Scientist: The target is a DUF1735 domain-containing protein from a Flavobacteriales bacterium, possibly just one domain of it, and the binder is a nanobody.

Target sequence: MLKNSFYFLIFILLLGCKKDDENLFSISIESTSPTSLIEFSENIMVRINYEHPDGYVGFYNPDYLSLEVKDSRLENADYYHLIPINPPNQNLSTSGNILIEIDAPFVLGNGLTETLTYSIRIQDREMKWSNAISTPSIVVTKQ

Starting nanobody: DVQLQASGGGSVQAGGSLRLSCVASQNINSLLFMGWYRQVPGSQRERVALIARDRTGYAGSVEGRFTISRDNAKNSIYLQMNNLKPEDSAVYYCRAYLSHSYWGQGTQVTVSS

Co-folded model of the target and the binder:
Amino acid sequence: MLKNSFYFLIFILLLGCKKDDENLFSISIESTSPTSLIEFSENIMVRINYEHPDGYVGFYNPDYLSLEVKDSRLENADYYHLIPINPPNQNLSTSGNILIEIDAPFVLGNGLTETLTYSIRIQDREMKWSNAISTPSIVVTKQ
Amino acid sequence: DVQLQASGGGSVQAGGSLRLSCVASQNINSLLFMGWYRQVPGSQRERVALIARDRTGYAGSVEGRFTISRDNAKNSIYLQMNNLKPEDSAVYYCRAYLSHSYWGQGTQVTVSS
Repeated sequence: MLKNSFYFLIFILLLGCKKDDENLFSISIESTSPTSLIEFSENIMVRINYEHPDGYVGFYNPDYLSLEVKDSRLENADYYHLIPINPPNQNLSTSGNILIEIDAPFVLGNGLTETLTYSIRIQDREMKWSNAISTPSIVVTKQ
Repeated sequence: DVQLQASGGGSVQAGGSLRLSCVASQNINSLLFMGWYRQVPGSQRERVALIARDRTGYAGSVEGRFTISRDNAKNSIYLQMNNLKPEDSAVYYCRAYLSHSYWGQGTQVTVSS
């Protein structure tokens, strides 16, 4: 009786926190490397942490583009296939890491250097987007 | 909107060469950059080569073997692929960037050992 009541109260409190949390599907940046590079020389590796209430992220079908990456210098984002994540057990909340490899940036304008950030979102199996996150500043230098 | 037409794919034995072409529907001088990408089924599309004005960049796996070039008069870019390897087999896509990414239809490259 007390165990069931306590478990029910915990479940209600978690639902209440849902009101204050716009999206239970969340990501954060663990690391970004490099943050200074010569154009074309090396790809940008972004490691992110994710949390998902059901654990299902992305799609097996590569036509579904569940990774959004926006270069701060460009007007629009680019979309990529995200390797899908299935939870280890049915419908359990999961967390983990995803390594995102972004093609080496280059100087777009006429200057010797440019500073950029990447804004990143990922999409779950229900077509819902995570929060957006931004890399630190990345300095790219003309060859 | 920019329309892109990619062509020149085909089958070749390892060590052979192919030249891909991509024709744009508008003056390529107005584009921020253009490039070639490839995709193997079940994998993400990856950048192979890029050209921005007079600068070019290549994936490490193709550097020294592939050459991107442009012909402004024909509104075209090209990818010369030499010393082809079986791992170069993929569908190749042309990309152009103005305010959005625009993609051509793919052209299949198959390299047999």

What does the site look like?

Colleague: It is mostly loops. The target offers a hydrophobic patch of Phe40, Phe106 and Leu108, with Glu39 and Lys142 nearby, and a more polar stretch from Leu74 to His81 that includes Asn76 and Asp78. Numbering is sequential along each chain, not by an antibody scheme. All structures and outcomes here are computed, and none is measured.

Scientist: The first candidate makes two changes in CDR2, Arg53Tyr and Arg55His. What happens?

Colleague: Computed binding stays about level, so the start remains the working design. Binder Arg53 only grazes the target, and tyrosine finds no lasting contact. Binder Arg55 forms a salt bridge with target Glu39 and a hydrogen bond to the Val107 backbone, but sits near the positive Lys142. Histidine keeps the hydrogen bond and rests against target Phe40 and Lys142. Losing the repulsion may offset losing the salt bridge.

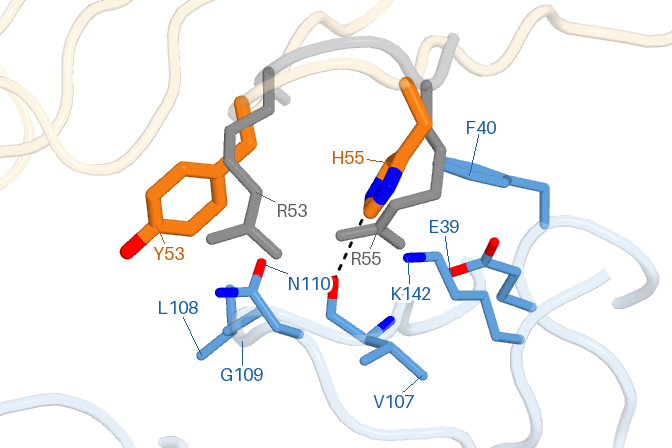
Arg55His and Arg53Tyr near target Glu39, Phe40, Val107, Leu108 and Lys142, with old side chains gray, new ones orange and target residues blue. These views use one predicted model apiece and draw its polar contacts as dashes; some don't hold up in repeat predictions, and the text doesn't count them.

Scientist: What about Gly57Tyr, also in CDR2?

Colleague: It is predicted to stabilize the complex and becomes the working design. Glycine hardly reaches target Phe40, whereas tyrosine lies against it, probably burying more hydrophobic surface. The gain comes despite binder Tyr97 losing its hydrogen bond to the target's Glu75 backbone.

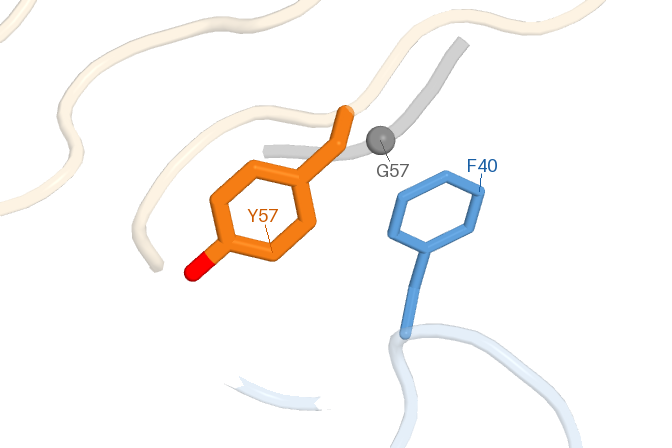
Gly57Tyr beside target Phe40.

Scientist: And Asn29Asp in CDR1 with His100Tyr in CDR3?

Colleague: The modelled interface is essentially unchanged, and neither is kept. Binder position 29 has no consistent contact either way. Tyrosine at 100 leans on target Asn76 as histidine does, without the hydrogen bond, which suggests that bond is dispensable.

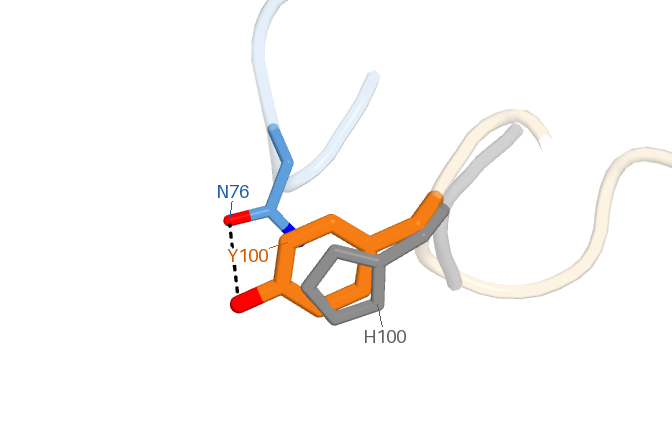
His100Tyr beside target Asn76.

Scientist: How does the combination of Leu50His, Arg55Tyr and Tyr97Asp fare?

Colleague: Computed binding goes down sharply, and the working design stands. The nanobody has no reliable placement, so I can describe only what is given up. In CDR2, Leu50 sits against target Phe40 and Phe106, and Arg55 pairs with target Glu39. In CDR3, Tyr97 covers target Leu74. Polar replacements may suit those hydrophobic contacts poorly, but no single change can be blamed.

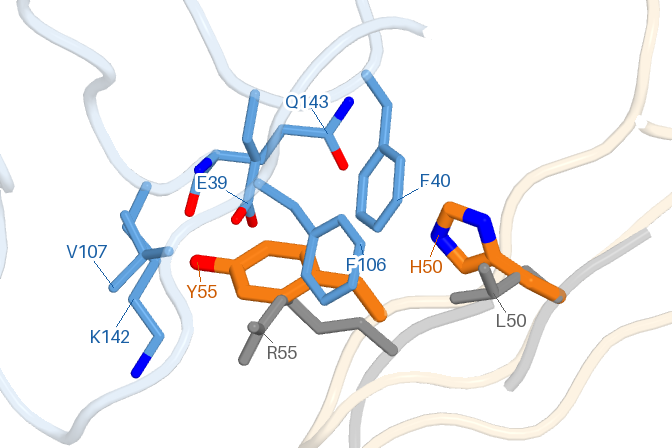
Arg55Tyr and Leu50His, laid onto the earlier design's pose, near target Glu39, Phe40, Phe106 and Val107.

Scientist: Suppose Ala52Val and His100Tyr come with Tyr57Gly, restoring the glycine?

Colleague: That candidate is predicted to bind better, and all three changes carry forward. Valine at 52 in CDR2 meets target Phe106 as alanine does, with more hydrophobic bulk. Position 57 largely lets go of target Phe40, and Tyr100 trades the hydrogen bond to target Asn76 for simple contact. Binder Gln44 regains a hydrogen bond to the target's His81 backbone, and binder Arg53 settles against target Gly109. Valine is a plausible contributor, though it is not isolated.

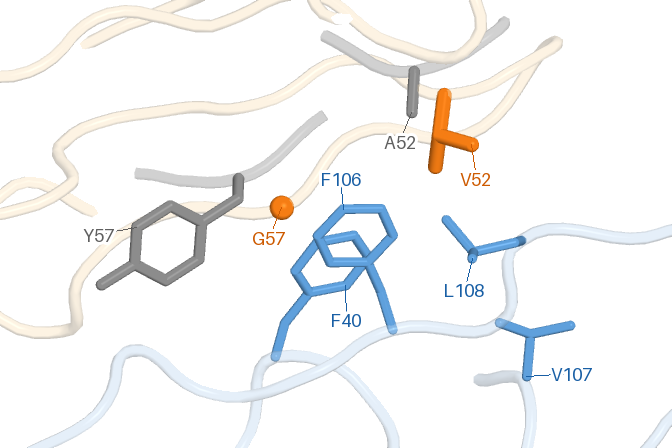
Ala52Val and Tyr57Gly near target Phe40, Phe106, Val107 and Leu108.

Scientist: What does reversing a charge with Arg53Asp do?

Colleague: It leaves computed binding much the same and is not adopted. Binder Arg53 now hydrogen-bonds to the target's Leu108 backbone and touches Gly109, while the shorter aspartate only skims that loop. Those contacts seem to contribute little.

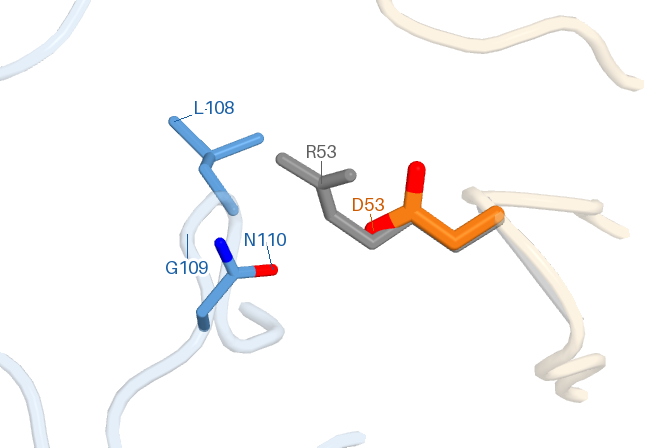
Arg53Asp near target Leu108, Gly109 and Asn110.

Scientist: And Arg55Tyr together with Tyr97Thr?

Colleague: The modelled interface deteriorates badly, so both are dropped. The nanobody docks differently. Its residue 55 leaves target Glu39 and Val107 for Leu74, Phe106 and Leu108, while residue 97 moves from target Leu74 and Asn76 to Tyr80. The original residues may help set the orientation, and the new contacts apparently do not compensate.

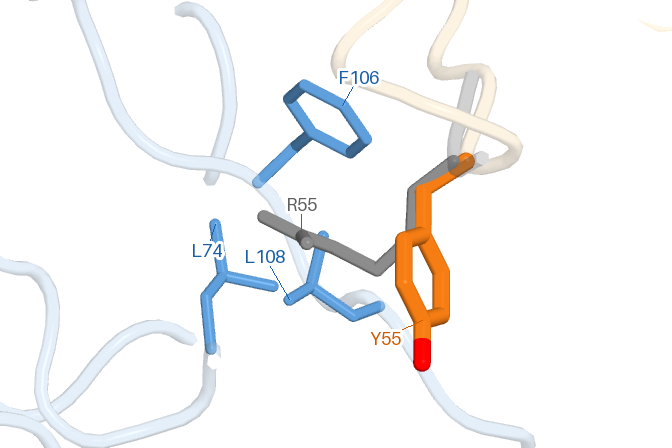
Arg55Tyr, with the old binder laid onto the new pose, near target Leu74, Phe106 and Leu108.

Scientist: What comes of Gly57Gln with Ser99Thr in CDR3?

Colleague: This pair is predicted to bind worse and is set aside. Glutamine reaches target Phe40, as tyrosine does, so touching that ring is no guarantee of a gain. Binder Ser99 hydrogen-bonds through its backbone to target Asn76, but threonine loses that bond and only brushes Glu75. Binder Tyr97 also switches its hydrogen bond from the target's Asn76 backbone to that of Glu75. Threonine's branching may disturb the loop, though glutamine could share the cost.

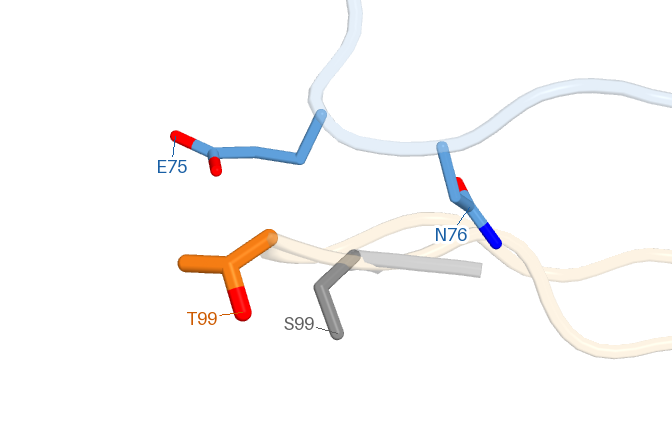
Ser99Thr near target Glu75 and Asn76.

Scientist: How about Gly57Arg and Tyr97Phe?

Colleague: They are predicted to destabilize the complex severely, and neither stays. No dependable binding mode emerges. Phenylalanine lacks the hydroxyl of binder Tyr97, a residue that touches target Leu74 and bonds to the Asn76 backbone. Arginine brings bulk and charge where glycine sits near target Phe40. Either could be responsible.

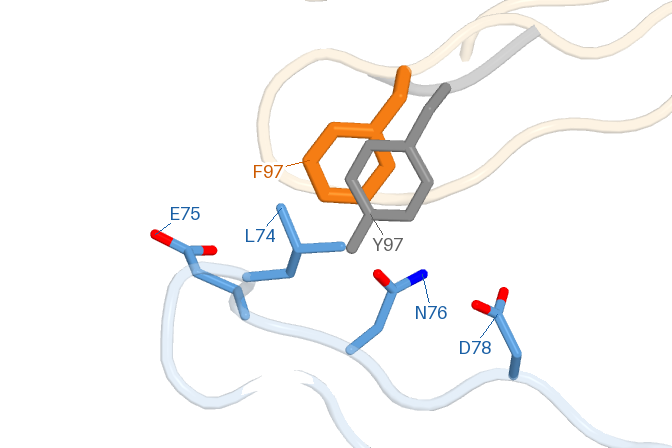
Tyr97Phe near target Leu74, Glu75, Asn76 and Asp78.

Scientist: What if Asn29Asp is paired with Tyr97Glu?

Colleague: Computed binding goes up, making this the working design. Binder Asp29 still has no regular partner. Glutamate at 97 keeps the contact with target Leu74, presumably through its methylene groups, but loses the bond to Asn76. Binder Val52 now also reaches target Phe40, while binder Leu32 loses target Leu108 and binder Ser101 loses its hydrogen bond to target Asp78. These contacts do not clearly explain the gain, especially with a new negative charge near an acidic stretch.

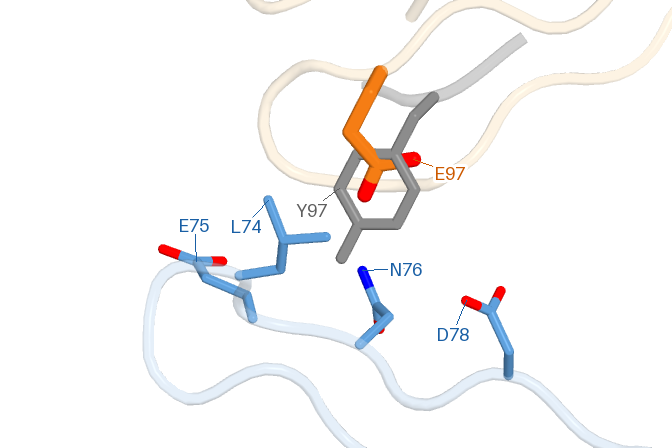
Tyr97Glu near target Leu74, Glu75, Asn76 and Asp78.

Scientist: Then Leu32His in CDR1, with Arg55Lys?

Colleague: The candidate is predicted to bind far worse, so the working design holds. Its position on the target is uncertain. Binder Leu32 has only a glancing contact with target Leu74 to lose. Lysine keeps the charge at 55 but may not reproduce arginine's bonds to both target Glu39 and Val107. Histidine is tolerated at 55 earlier, though, so the change at 32 could matter too.

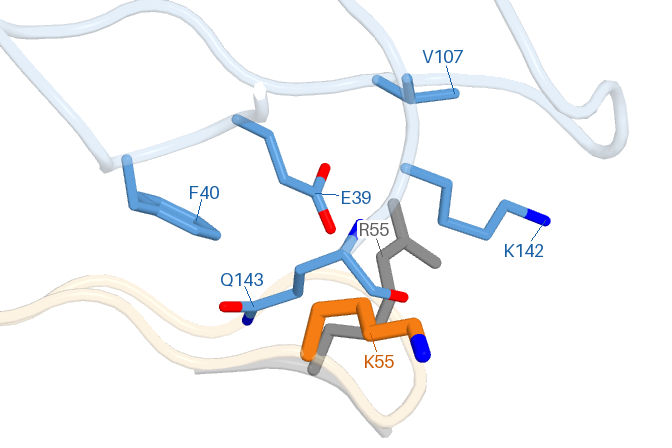
Arg55Lys, laid onto the earlier design's pose, near target Glu39, Phe40, Val107 and Lys142.

Scientist: What do Arg95Phe, Tyr100Asp and Ser101Tyr do together in CDR3?

Colleague: They send computed binding down steeply and are discarded. No trustworthy arrangement is found. Binder Tyr100 and Ser101 are only marginally engaged, but binder Arg95 forms a salt bridge with target Asp78. Removing that partner while adding another acid is a plausible cause, though the effects cannot be separated.

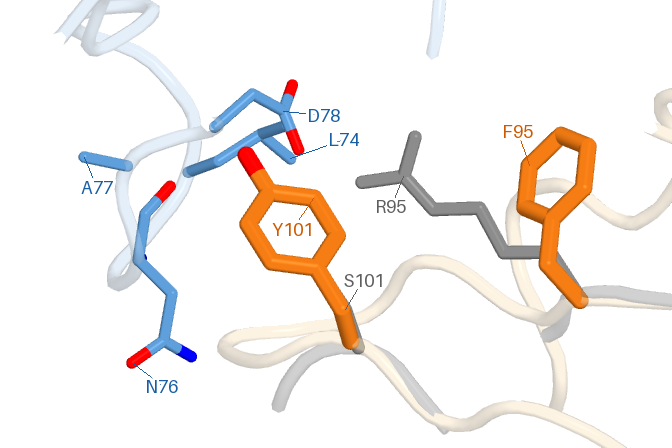
Ser101Tyr and Arg95Phe, laid onto the earlier design's pose, near target Leu74, Asn76 and Asp78.

Scientist: And Ser101Tyr with Phe33Gly in CDR1?

Colleague: The modelled interface deteriorates greatly, and both are left behind. Binder Phe33 nestles against target Phe106 and Leu108, and glycine loses those contacts. Tyrosine at 101 lies against target Asp78 and binder Arg55 gains target Phe40, but binder Val52 and Glu97 part from target Phe40 and Leu74, respectively. The missing ring probably hurts, although Ser101Tyr appears only in poorly faring candidates.

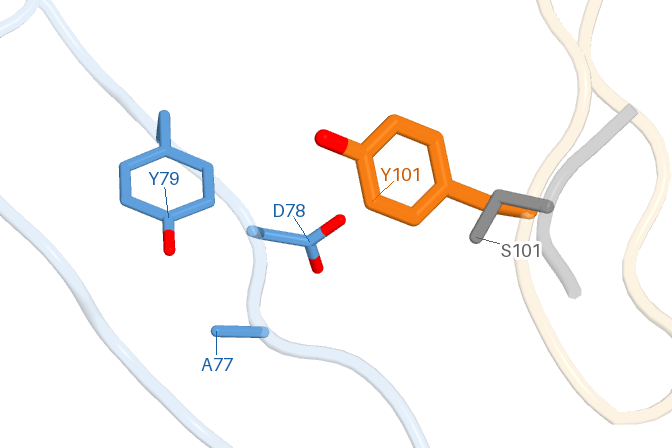
Ser101Tyr near target Ala77, Asp78 and Tyr79.

Scientist: What about Glu97Asp and Tyr100Phe?

Colleague: They are predicted to destabilize the complex strongly, and the working design is retained. Aspartate, a methylene shorter than glutamate, no longer holds target Leu74, and phenylalanine loses the faint contact with target Asn76. Binder Arg47 gains a backbone hydrogen bond to target Asp103, while binder Arg53 loses its bond to target Asn110. Reach may matter at 97, but the Tyr97Phe candidate suggests that reach alone is no assurance.

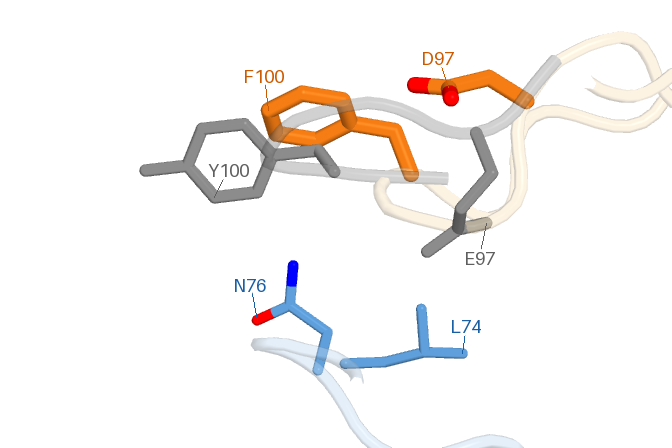
Glu97Asp and Tyr100Phe near target Leu74 and Asn76.

Scientist: And Leu50Trp with Arg55Tyr?

Colleague: Much worse binding is predicted, and neither is taken up. The nanobody finds no convincing placement. Tryptophan may crowd the space that binder Leu50 fills against target Phe40 and Phe106, and tyrosine cannot supply the salt bridge to target Glu39.

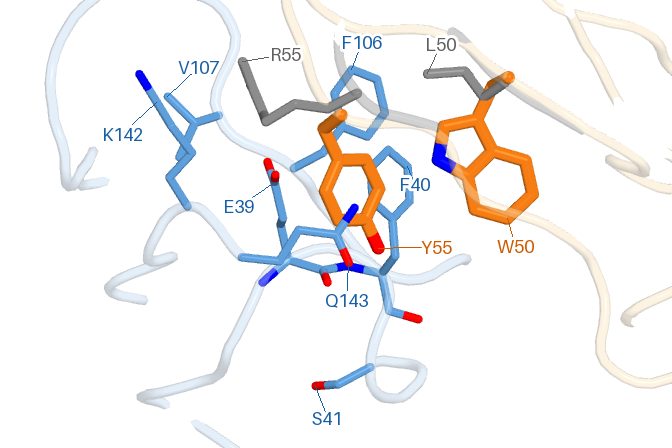
Arg55Tyr and Leu50Trp, laid onto the earlier design's pose, near target Glu39, Phe40, Phe106 and Val107.

Scientist: Which design is best overall?

Colleague: The one carrying Asn29Asp, Ala52Val, Tyr97Glu and His100Tyr. It is predicted to bind far better than the start, with a confidently modelled interface.

Final nanobody: DVQLQASGGGSVQAGGSLRLSCVASQNIDSLLFMGWYRQVPGSQRERVALIVRDRTGYAGSVEGRFTISRDNAKNSIYLQMNNLKPEDSAVYYCRAELSYSYWGQGTQVTVSS

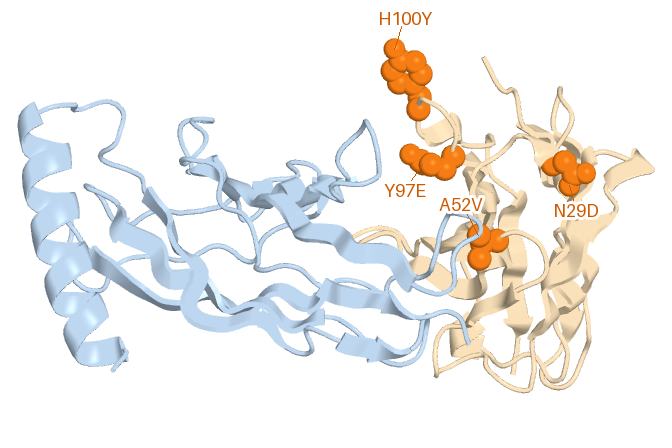
The whole final complex, with the target pale blue, the binder pale orange and side chains that differ from the start as orange spheres.

Scientist: So what does this target want from a binder?

Colleague: The predictions favor hydrophobic cover for target Phe40, Phe106 and Leu108, from an aromatic Phe33 and medium-sized Leu50 and Val52 on the binder. Around that, they favor binder Arg55 against target Glu39 and Val107, Arg95 against target Asp78, Glu97 reaching target Leu74, and Ser99 with its backbone bonded to target Asn76. The binder's framework helps, with Gln44 and Arg47 bonding to the target backbone at His81 and Ala104. Binder position 53 looks permissive, and 57 accepts glycine or tyrosine.

They disfavor candidates that strip the ring from binder position 33, put histidine or tryptophan at 50, use tyrosine or lysine at 55, remove the charge at 95, put aspartate, threonine or phenylalanine at 97, or place tyrosine at 101. Each of those changes comes with others, so they are cautions about combinations rather than isolated effects.